The binder covers a patch of the target made of an exposed glycine-rich loop ending in a tryptophan, the strands and turn beside it, and one face of a helix that carries both nonpolar side chains and glutamates. The target is a dinitrogenase iron-molybdenum cofactor biosynthesis domain-containing protein from Anaerolineae, and the binder is an 88-residue miniprotein. Every structure and outcome described here is computed rather than measured.

Target sequence: MRIAVTAKGAGLGAWLDADFARSLQVVIVGDDDRFEAWPNPFRTVEGNAAGLDLARRLLESGVNALITGDIAPEAQAMLEQAGVRVQHAERGSVLELVEAFRAAASIH

Starting binder: SKHFFSLKDLAAVRREMKDYFANGAGSAAGEDELVAKVREKLGSKFDDDVEKALREAVREAAARPNPDNTPADNALDLFQEKMKKVDQ

The two are predicted to dock like this:
């Protein structure tokens, strides 16, 4: 289970970046509790293409879930059609958000 | 030796940091209490490197507030950064 979070920094203490397409970083947490982070290379792409490009990169990265704030409907649809669960959040650190996601998933 | 912390470990550390910033920030007694509680939570994973990184992280987070983060989240990131350097 690889969970991606759009974040303002590259660490587990980093705060959510609620603007998916313009987010600063992506942090991906695996089932082994290790994480990787990379800067969003599409932040400066104009228009709706930025969100679609980031969504495509997330699919290439093999993520199973995304935690983000505002995401354009077409980018969310691309992810969901490929089997990625998209969960919306308004606030929190990467650590808090991943813990909450895992807790909710274990109930279901 | 290299250190590995699960998300549960880091959540426990963050919780104790949050209590430290709420109750004991800037005092030697508060810092000692933080260390004691984290030692208890981390068990055998806690060593002298962990203690040093923990104390430095909360001191630096207190000295350099980040208005975009809570002090505990900032300190957690600093702690992880310091532990990565130790393990290099």
């Amino acid at each position: 289970m690889r969970i991606a979070v759009t974040a303002k920094g590259a660490g587990l203490g980093a705060w959510l970046d609620a603007d998916f397409a313009r987010s600063l970083q992506v942090v991906i947490v695996g089932d082994d509790d290790r994480f990787e982070a990379w800067p969003n290379p599409f932040r400066t792409v104009e228009g709706n293409a930025a969100g679609l490009d980031l969504a495509r990169r997330l699919l290439e990265s093999g993520v199973n879930a995304l935690i983000t704030g505002d995401i354009a409907p077409e980018a969310q649809a691309m992810l969901e059609q490929a089997g990625v669960r998209v969960q919306h959040a308004e606030r929190g650190s990467v650590l808090e958000l991943v813990e909450a996601f895992r807790a909710a998933a274990s109930i279901h | 030796s290299k250190h590995f912390f699960s998300l549960k470990d880091l959540a426990a550390v963050r919780r104790e940091m949050k209590d430290y910033f709420a109750n004991g920030a800037g005092s030697a007694a508060g810092e000692d209490e933080l260390v004691a509680k984290v030692r208890e939570k981390l068990g055998s994973k806690f060593d002298d490197d962990v203690e040093k990184a923990l104390r430095e992280a909360v001191r630096e987070a207190a000295a350099r507030p980040n208005p975009d983060n809570t002090p505990a989240d900032n300190a957690l990131d600093l702690f992880q950064e310091k532990m990565k350097k130790v393990d290099q």

In the starting model, the binder's Phe4 lies against target residues Asp32, Asp33 and Arg34. On binder helix 1, Leu7 nestles among the target's Val29, Asp33, Leu95 and Val98, while Arg14 forms a salt bridge with target Glu96. On binder helix 4, Asp73, Asp77 and Gln80 face the target loop from Gly11 to Ala14. Each round mutates the parent sequence, meaning the best binder up to that point, and is judged against it.

The first round combines S6Y, R14Q and T70G, and the result is superior by the score. Gln14 still rests against target Leu95 but gives up the salt bridge to Glu96, which the binder's Lys18 now makes instead. Binder Asp73 also gains a hydrogen bond to target Trp15. Positions 6 and 70 only graze target Asp33 and Trp15, respectively, both before and after. No single mutation can take the credit, and all three enter the parent sequence.

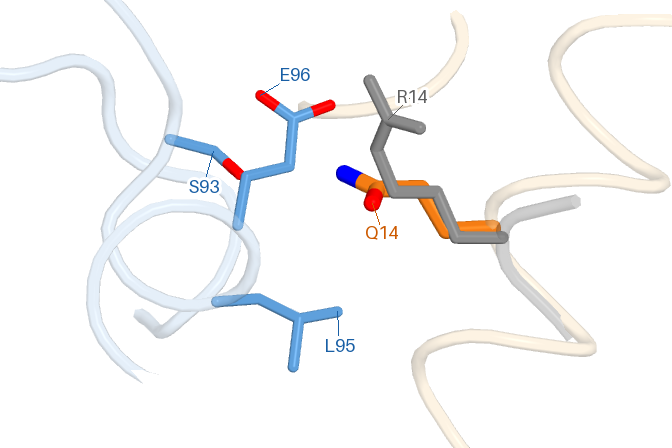
R14Q near target Ser93, Leu95 and Glu96, with the old side chain in gray, the new one in orange and target residues in blue. Dashes in these pictures mark polar contacts in a single prediction; a bond that most other predictions lack is treated as absent in the text.

L7V comes next and is inferior by the score. Leu7 reaches the target's Val29, Leu95 and Val98, whereas the shorter valine sits against Leu12, Asp33, Arg34 and Phe35 in a shifted pose. Binder residues 6 and 8 pick up contacts around the target's Asp33 and Arg34, but Asn69 and Asp73 lose their hydrogen bonds to target Trp15. Leucine's reach into the nonpolar patch probably helps to position the whole binder, and it stays.

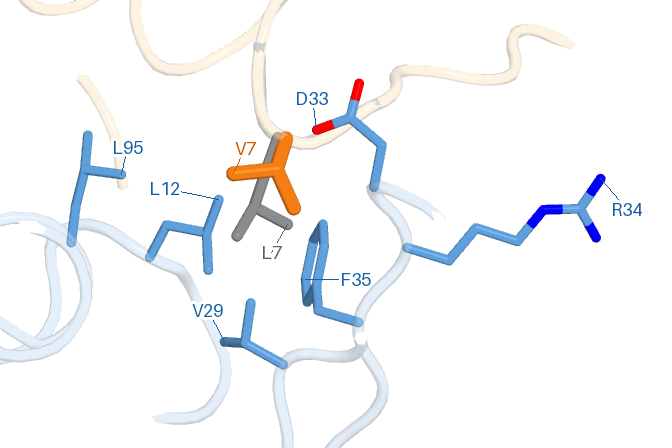
L7V with the old binder laid onto the new pose, showing target Leu12, Val29, Asp33, Arg34, Phe35 and Leu95.

With D73A, the design is far inferior by the score. Asp73 lies against target Gly13 and Trp15 and hydrogen-bonds to the latter, while alanine hardly reaches the loop. Binder Asp77 also loses a bond to the backbone of target Leu12, and Gln14 leaves target Leu95. Although the aspartate is close to the like charge of target Glu96, its hold on the loop appears to outweigh any repulsion.

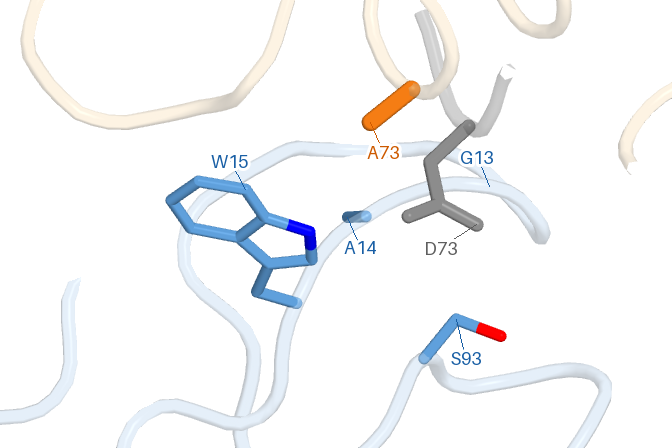
D73A beside target Gly13, Ala14, Trp15 and Ser93.

A round of Y6K, L7K and A11Y scores as far inferior, and the prediction cannot place the binder reliably. Tyr6 and Ala11 make only glancing contacts in the parent sequence, the latter with target Leu95 and Glu99. A charged lysine is likely to suit Leu7's nonpolar site poorly, and tyrosine at 11 may crowd the target helix, but these effects cannot be separated.

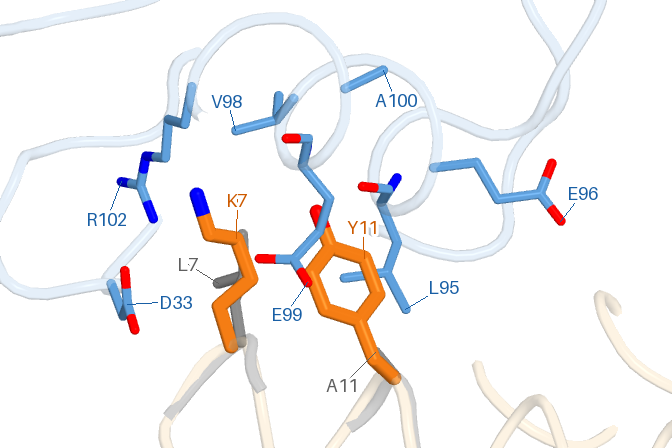
L7K and A11Y with the variant laid onto the earlier design's pose, near target Asp33, Leu95, Val98 and Glu99.

Together, L7M, K8P and Q14M give a design that is inferior by the score. Met7 keeps the backbone hydrogen bond with target Asp33 and the contacts with Leu95 and Val98, but misses Val29. Met14 moves from target Leu95 to Glu96. Pro8, like the lysine it replaces, has little contact with the target, though proline can alter the backbone of a helix. Any of the three could contribute.

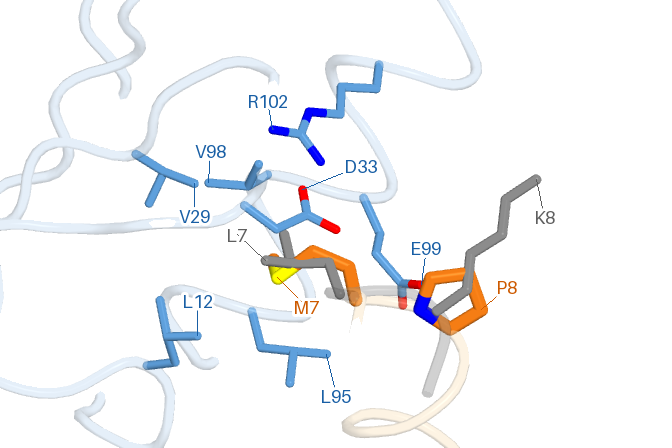
L7M and K8P with target Val29, Asp33, Leu95, Val98 and Glu99.

The single mutation N69Q is superior by the score and joins the parent sequence. In this binder loop, Asn69 hydrogen-bonds to the backbone of target Trp15, and Gln69 bonds to the backbone of Gly13 instead. The amide is the same, so the extra methylene presumably lets it reach a better-placed partner on the target loop.

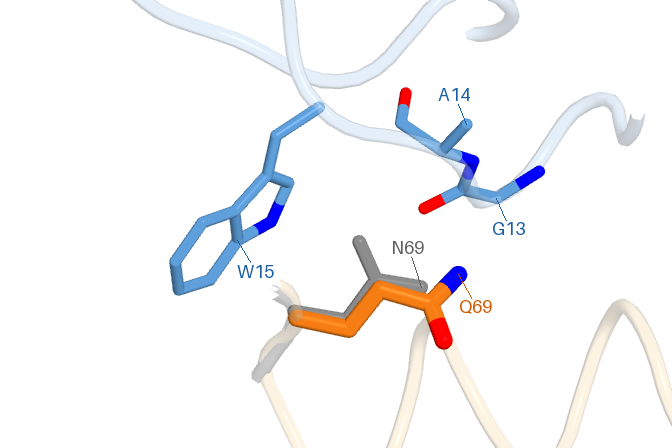
N69Q alongside target Gly13, Ala14 and Trp15.

D77E also adds one methylene, and it is far inferior by the score, with no dependable binding pose. Asp77 fits against target Gly11 and Gly13 and hydrogen-bonds to the backbone of Leu12 and Gly13. Glycines leave the main chain open to close approach, and a short carboxylate is well suited to accepting bonds from backbone NH groups. Since glutamate keeps the charge, the loss suggests that length matters here.

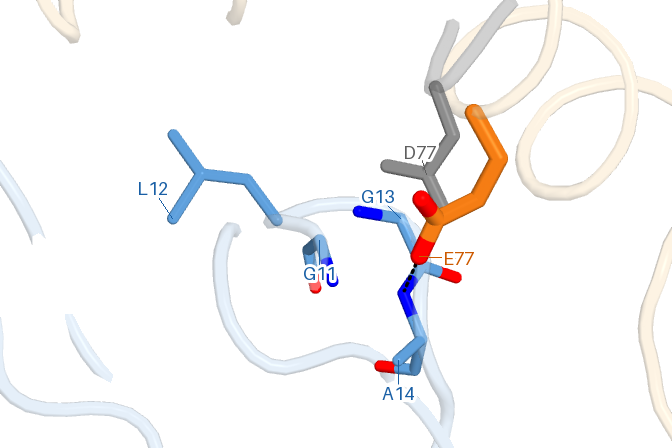
D77E at the target loop of Gly11, Leu12, Gly13 and Ala14.

By the score, Q69K is far inferior to the parent sequence. Lysine lies against target Trp15 and drops the glutamine's bond to the Gly13 backbone, and binder Asp73 loses its bond to Trp15 as well. Contact with the tryptophan seems a poor substitute for these two polar links.

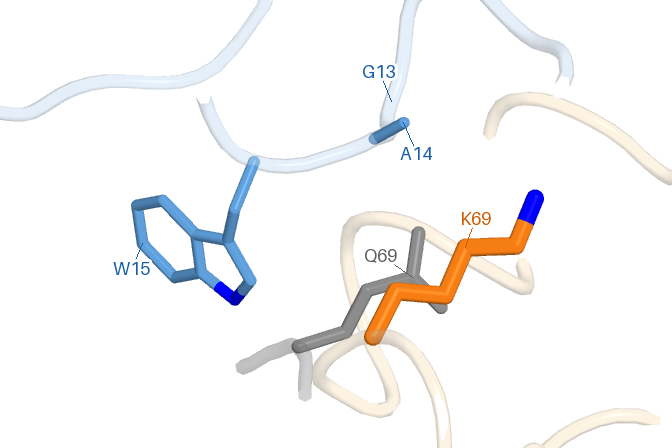
Q69K next to target Gly13, Ala14 and Trp15.

The combination of L7R, A11R and D77Y is far inferior by the score and yields no trustworthy complex. Arginines could in principle pair with the target's Asp33 or Glu99, but one of them replaces the leucine in the nonpolar patch, while a bulky ring replaces the aspartate at the target loop. With both regions altered, the cause cannot be assigned.

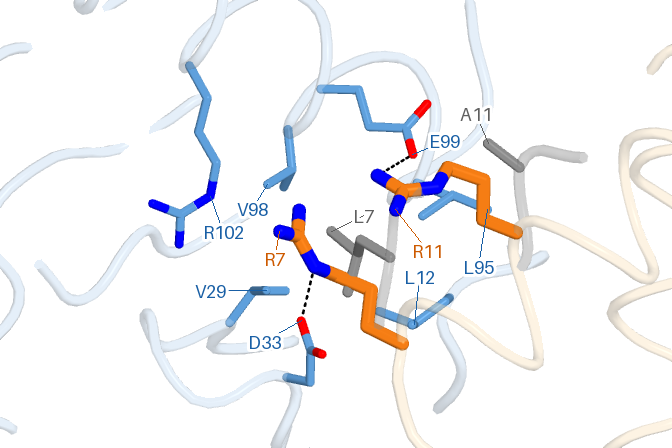
L7R and A11R near target Val29, Asp33, Leu95, Val98 and Glu99.

When F4Y, Q14E and D68T are made together, the variant scores as inferior. Tyr4 keeps the contact with target Arg34 and adds a hydrogen bond to the backbone of target Asp32. Glu14 retains the glutamine's bond to target Ser93 and contact with Leu95, but brings a negative charge close to Glu96. Position 68 stays at the fringe of the interface. Repulsion from Glu96 is a plausible cause, though it is not tested alone.

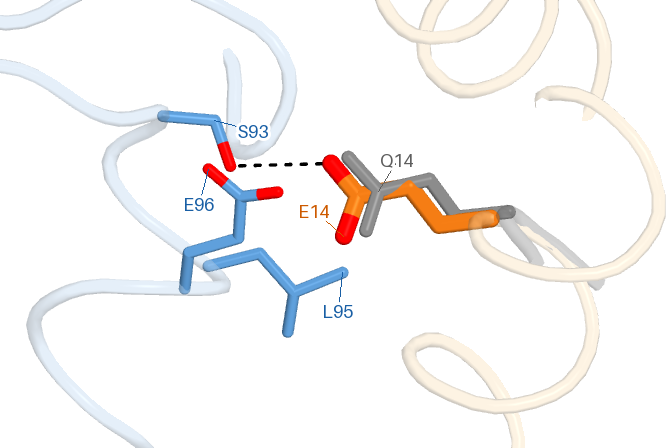
Q14E facing target Ser93, Leu95 and Glu96.

Q69K, D73N and D77G in one round are far inferior by the score, leaving the binder's placement uncertain. All three original side chains hydrogen-bond to the target loop between Leu12 and Trp15. Because Q69K is already costly by itself, this round says little about whether asparagine could serve at 73.

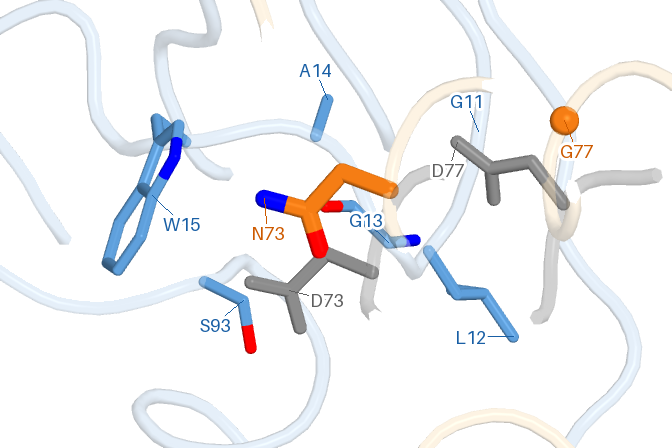
D73N and D77G along the target loop from Gly11 to Trp15.

The score rates D19A, D32E and G70T as far inferior. Binder positions 19 and 32 have no lasting contact with the target in either form. The restored Thr70 presses against target Trp15, which glycine only brushes, and binder Tyr6 loses a contact with target Asp33. These small differences do not explain so large a drop. Glycine may help to shape the binder loop, but that is conjecture.

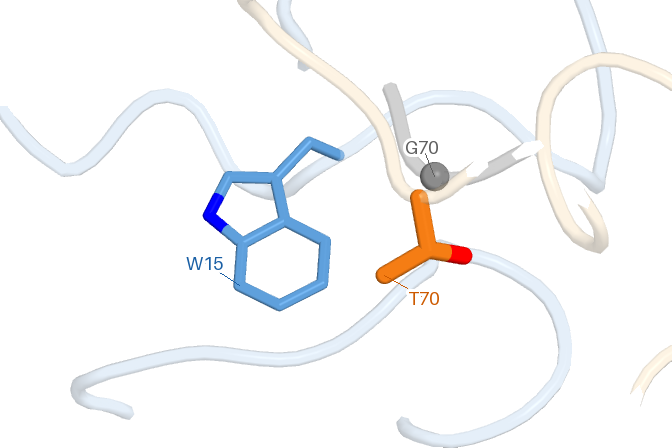
G70T beside target Trp15.

A variant carrying R64E, N74L and Q80L is superior by the score and becomes the parent sequence. Gln80 only skims target Leu12 and Phe35, whereas Leu80 settles against Leu12, pairing two nonpolar side chains. Positions 64 and 74 remain off the interface and could act through the binder's own fold or charge. The leucine contact is the most visible explanation, but the gain belongs to the three together.

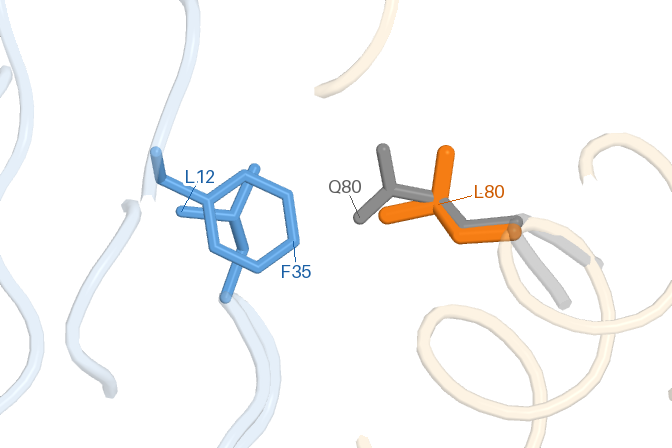
Q80L with target Leu12 and Phe35.

Three aromatic mutations, L7Y, Q14Y and L80F, are far inferior by the score. Tyr7 keeps the leucine's partners and adds target Leu12 and a hydrogen bond to Glu99. Tyr14 bonds to target Ser93 and Glu96, and Phe80 exchanges target Leu12 for Phe35. The interface looks richer, so the contacts do not account for the result. The rings may force a less favorable pose, and extra contacts are no guarantee of better predicted binding.

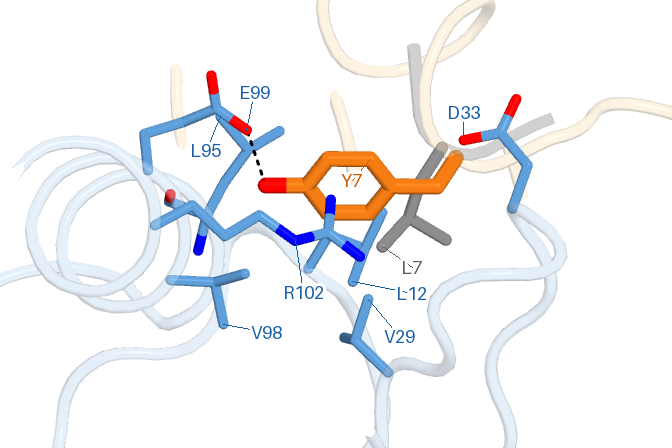
L7Y with the old binder laid onto the new pose, showing target Leu12, Val29, Asp33, Leu95, Val98 and Glu99.

D77N, tested alone, is far inferior by the score. Asparagine keeps the contacts with target Gly11 and Gly13 and the hydrogen bonds to the Leu12 and Gly13 backbone, although elsewhere binder Gln14 loses its contact and hydrogen bond with target Glu96. The local contacts therefore give no explanation. A neutral amide may simply accept backbone hydrogen bonds more weakly than a carboxylate. Taken with D77E, this suggests that the site needs both aspartate's charge and its length.

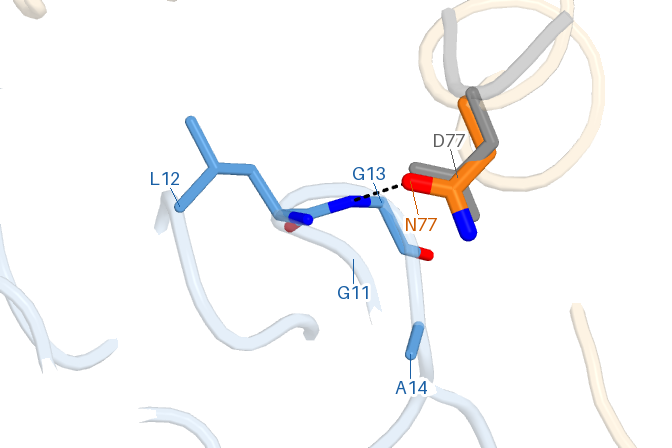
D77N against target Gly11, Leu12, Gly13 and Ala14.

For F4Y, K8E and D77A, the score is far inferior and no convincing pose emerges. Alanine cannot make the side-chain bonds that Asp77 makes to the target loop, and Glu8 puts an acid where lysine was near target Glu99. The single mutations at 77 make the alanine the leading suspect, without clearing the other two.

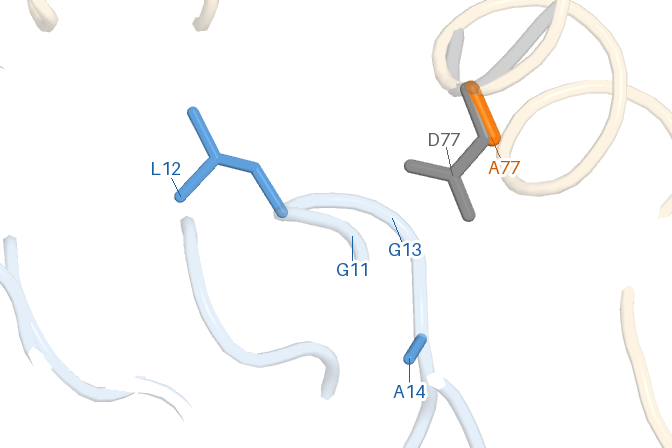
D77A with the variant laid onto the earlier design's pose, at target Gly11, Leu12, Gly13 and Ala14.

Q69R proves far inferior by the score. Like lysine, arginine rests on target Trp15 and gives up the bond to the Gly13 backbone. Farther away, binder Phe4 parts from target Arg34 and Gln14 from target Glu96. Both long cationic side chains thus miss the backbone bond that either amide can make, which probably underlies their poor showing.

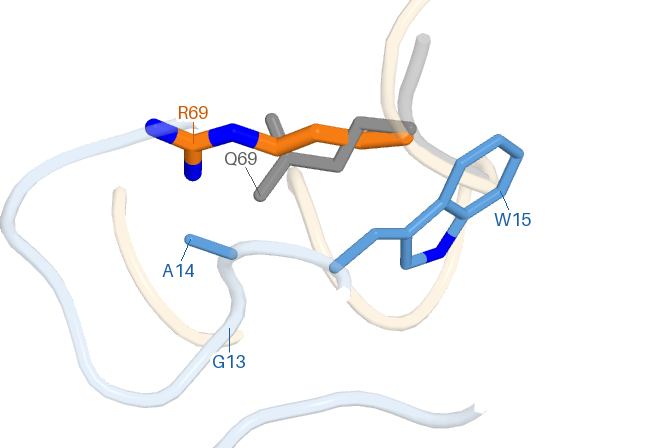
Q69R near target Gly13, Ala14 and Trp15.

The set F4Y, Y6M and D73I is far inferior by the score, and the model finds no reliable arrangement for the complex. Isoleucine removes the like charge near target Glu96, but its side chain cannot hydrogen-bond to Trp15. That agrees with D73A, although the mutations at 4 and 6, near target Arg34 and Asp33, may contribute.

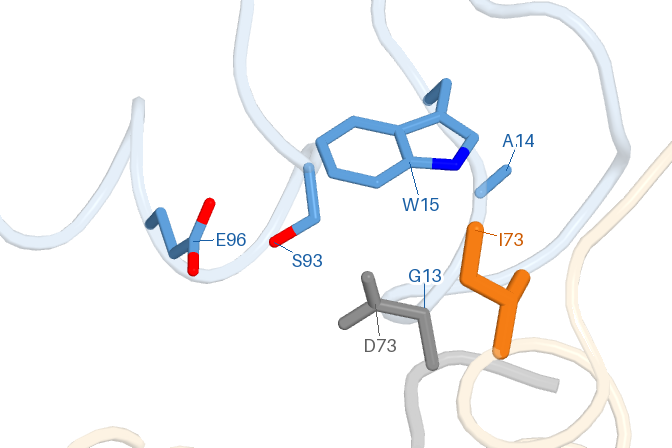
D73I with target Gly13, Ala14, Trp15, Ser93 and Glu96.

The best design overall carries S6Y, R14Q, R64E, N69Q, T70G, N74L and Q80L. It is far superior to the starting binder by the score, and its interface is predicted with confidence.

Final binder: SKHFFYLKDLAAVQREMKDYFANGAGSAAGEDELVAKVREKLGSKFDDDVEKALREAVREAAAEPNPDQGPADLALDLFLEKMKKVDQ

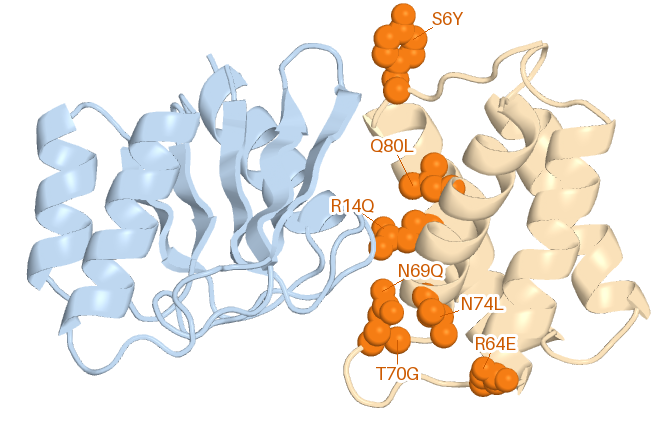
The whole final complex, with the target in pale blue, the binder in pale orange and the side chains that differ from the start as orange spheres.

Against this target, the predictions favor a binder that grips the loop from Gly11 to Trp15 with precisely sized polar side chains. The clearest preferences are aspartate at binder position 77 for the backbone of target Leu12 and Gly13, aspartate at 73 for target Trp15, and glutamine at 69 for the Gly13 backbone. They also favor leucine at 7, where it spans target Val29, Leu95 and Val98. With less direct evidence, they support leucine at 80 against target Leu12, phenylalanine at 4 against target Arg34, glycine at 70, and a neutral glutamine at 14 with Lys18 supplying the salt bridge to target Glu96.

The predictions argue against lengthening or neutralizing Asp77, trimming Asp73 to alanine, putting lysine or arginine at 69, and shortening Leu7 to valine. Charged residues at 7, an acid at 14, and aromatic rings at 7, 14 and 80 also call for caution, although they fare poorly only in combinations and are never tested singly.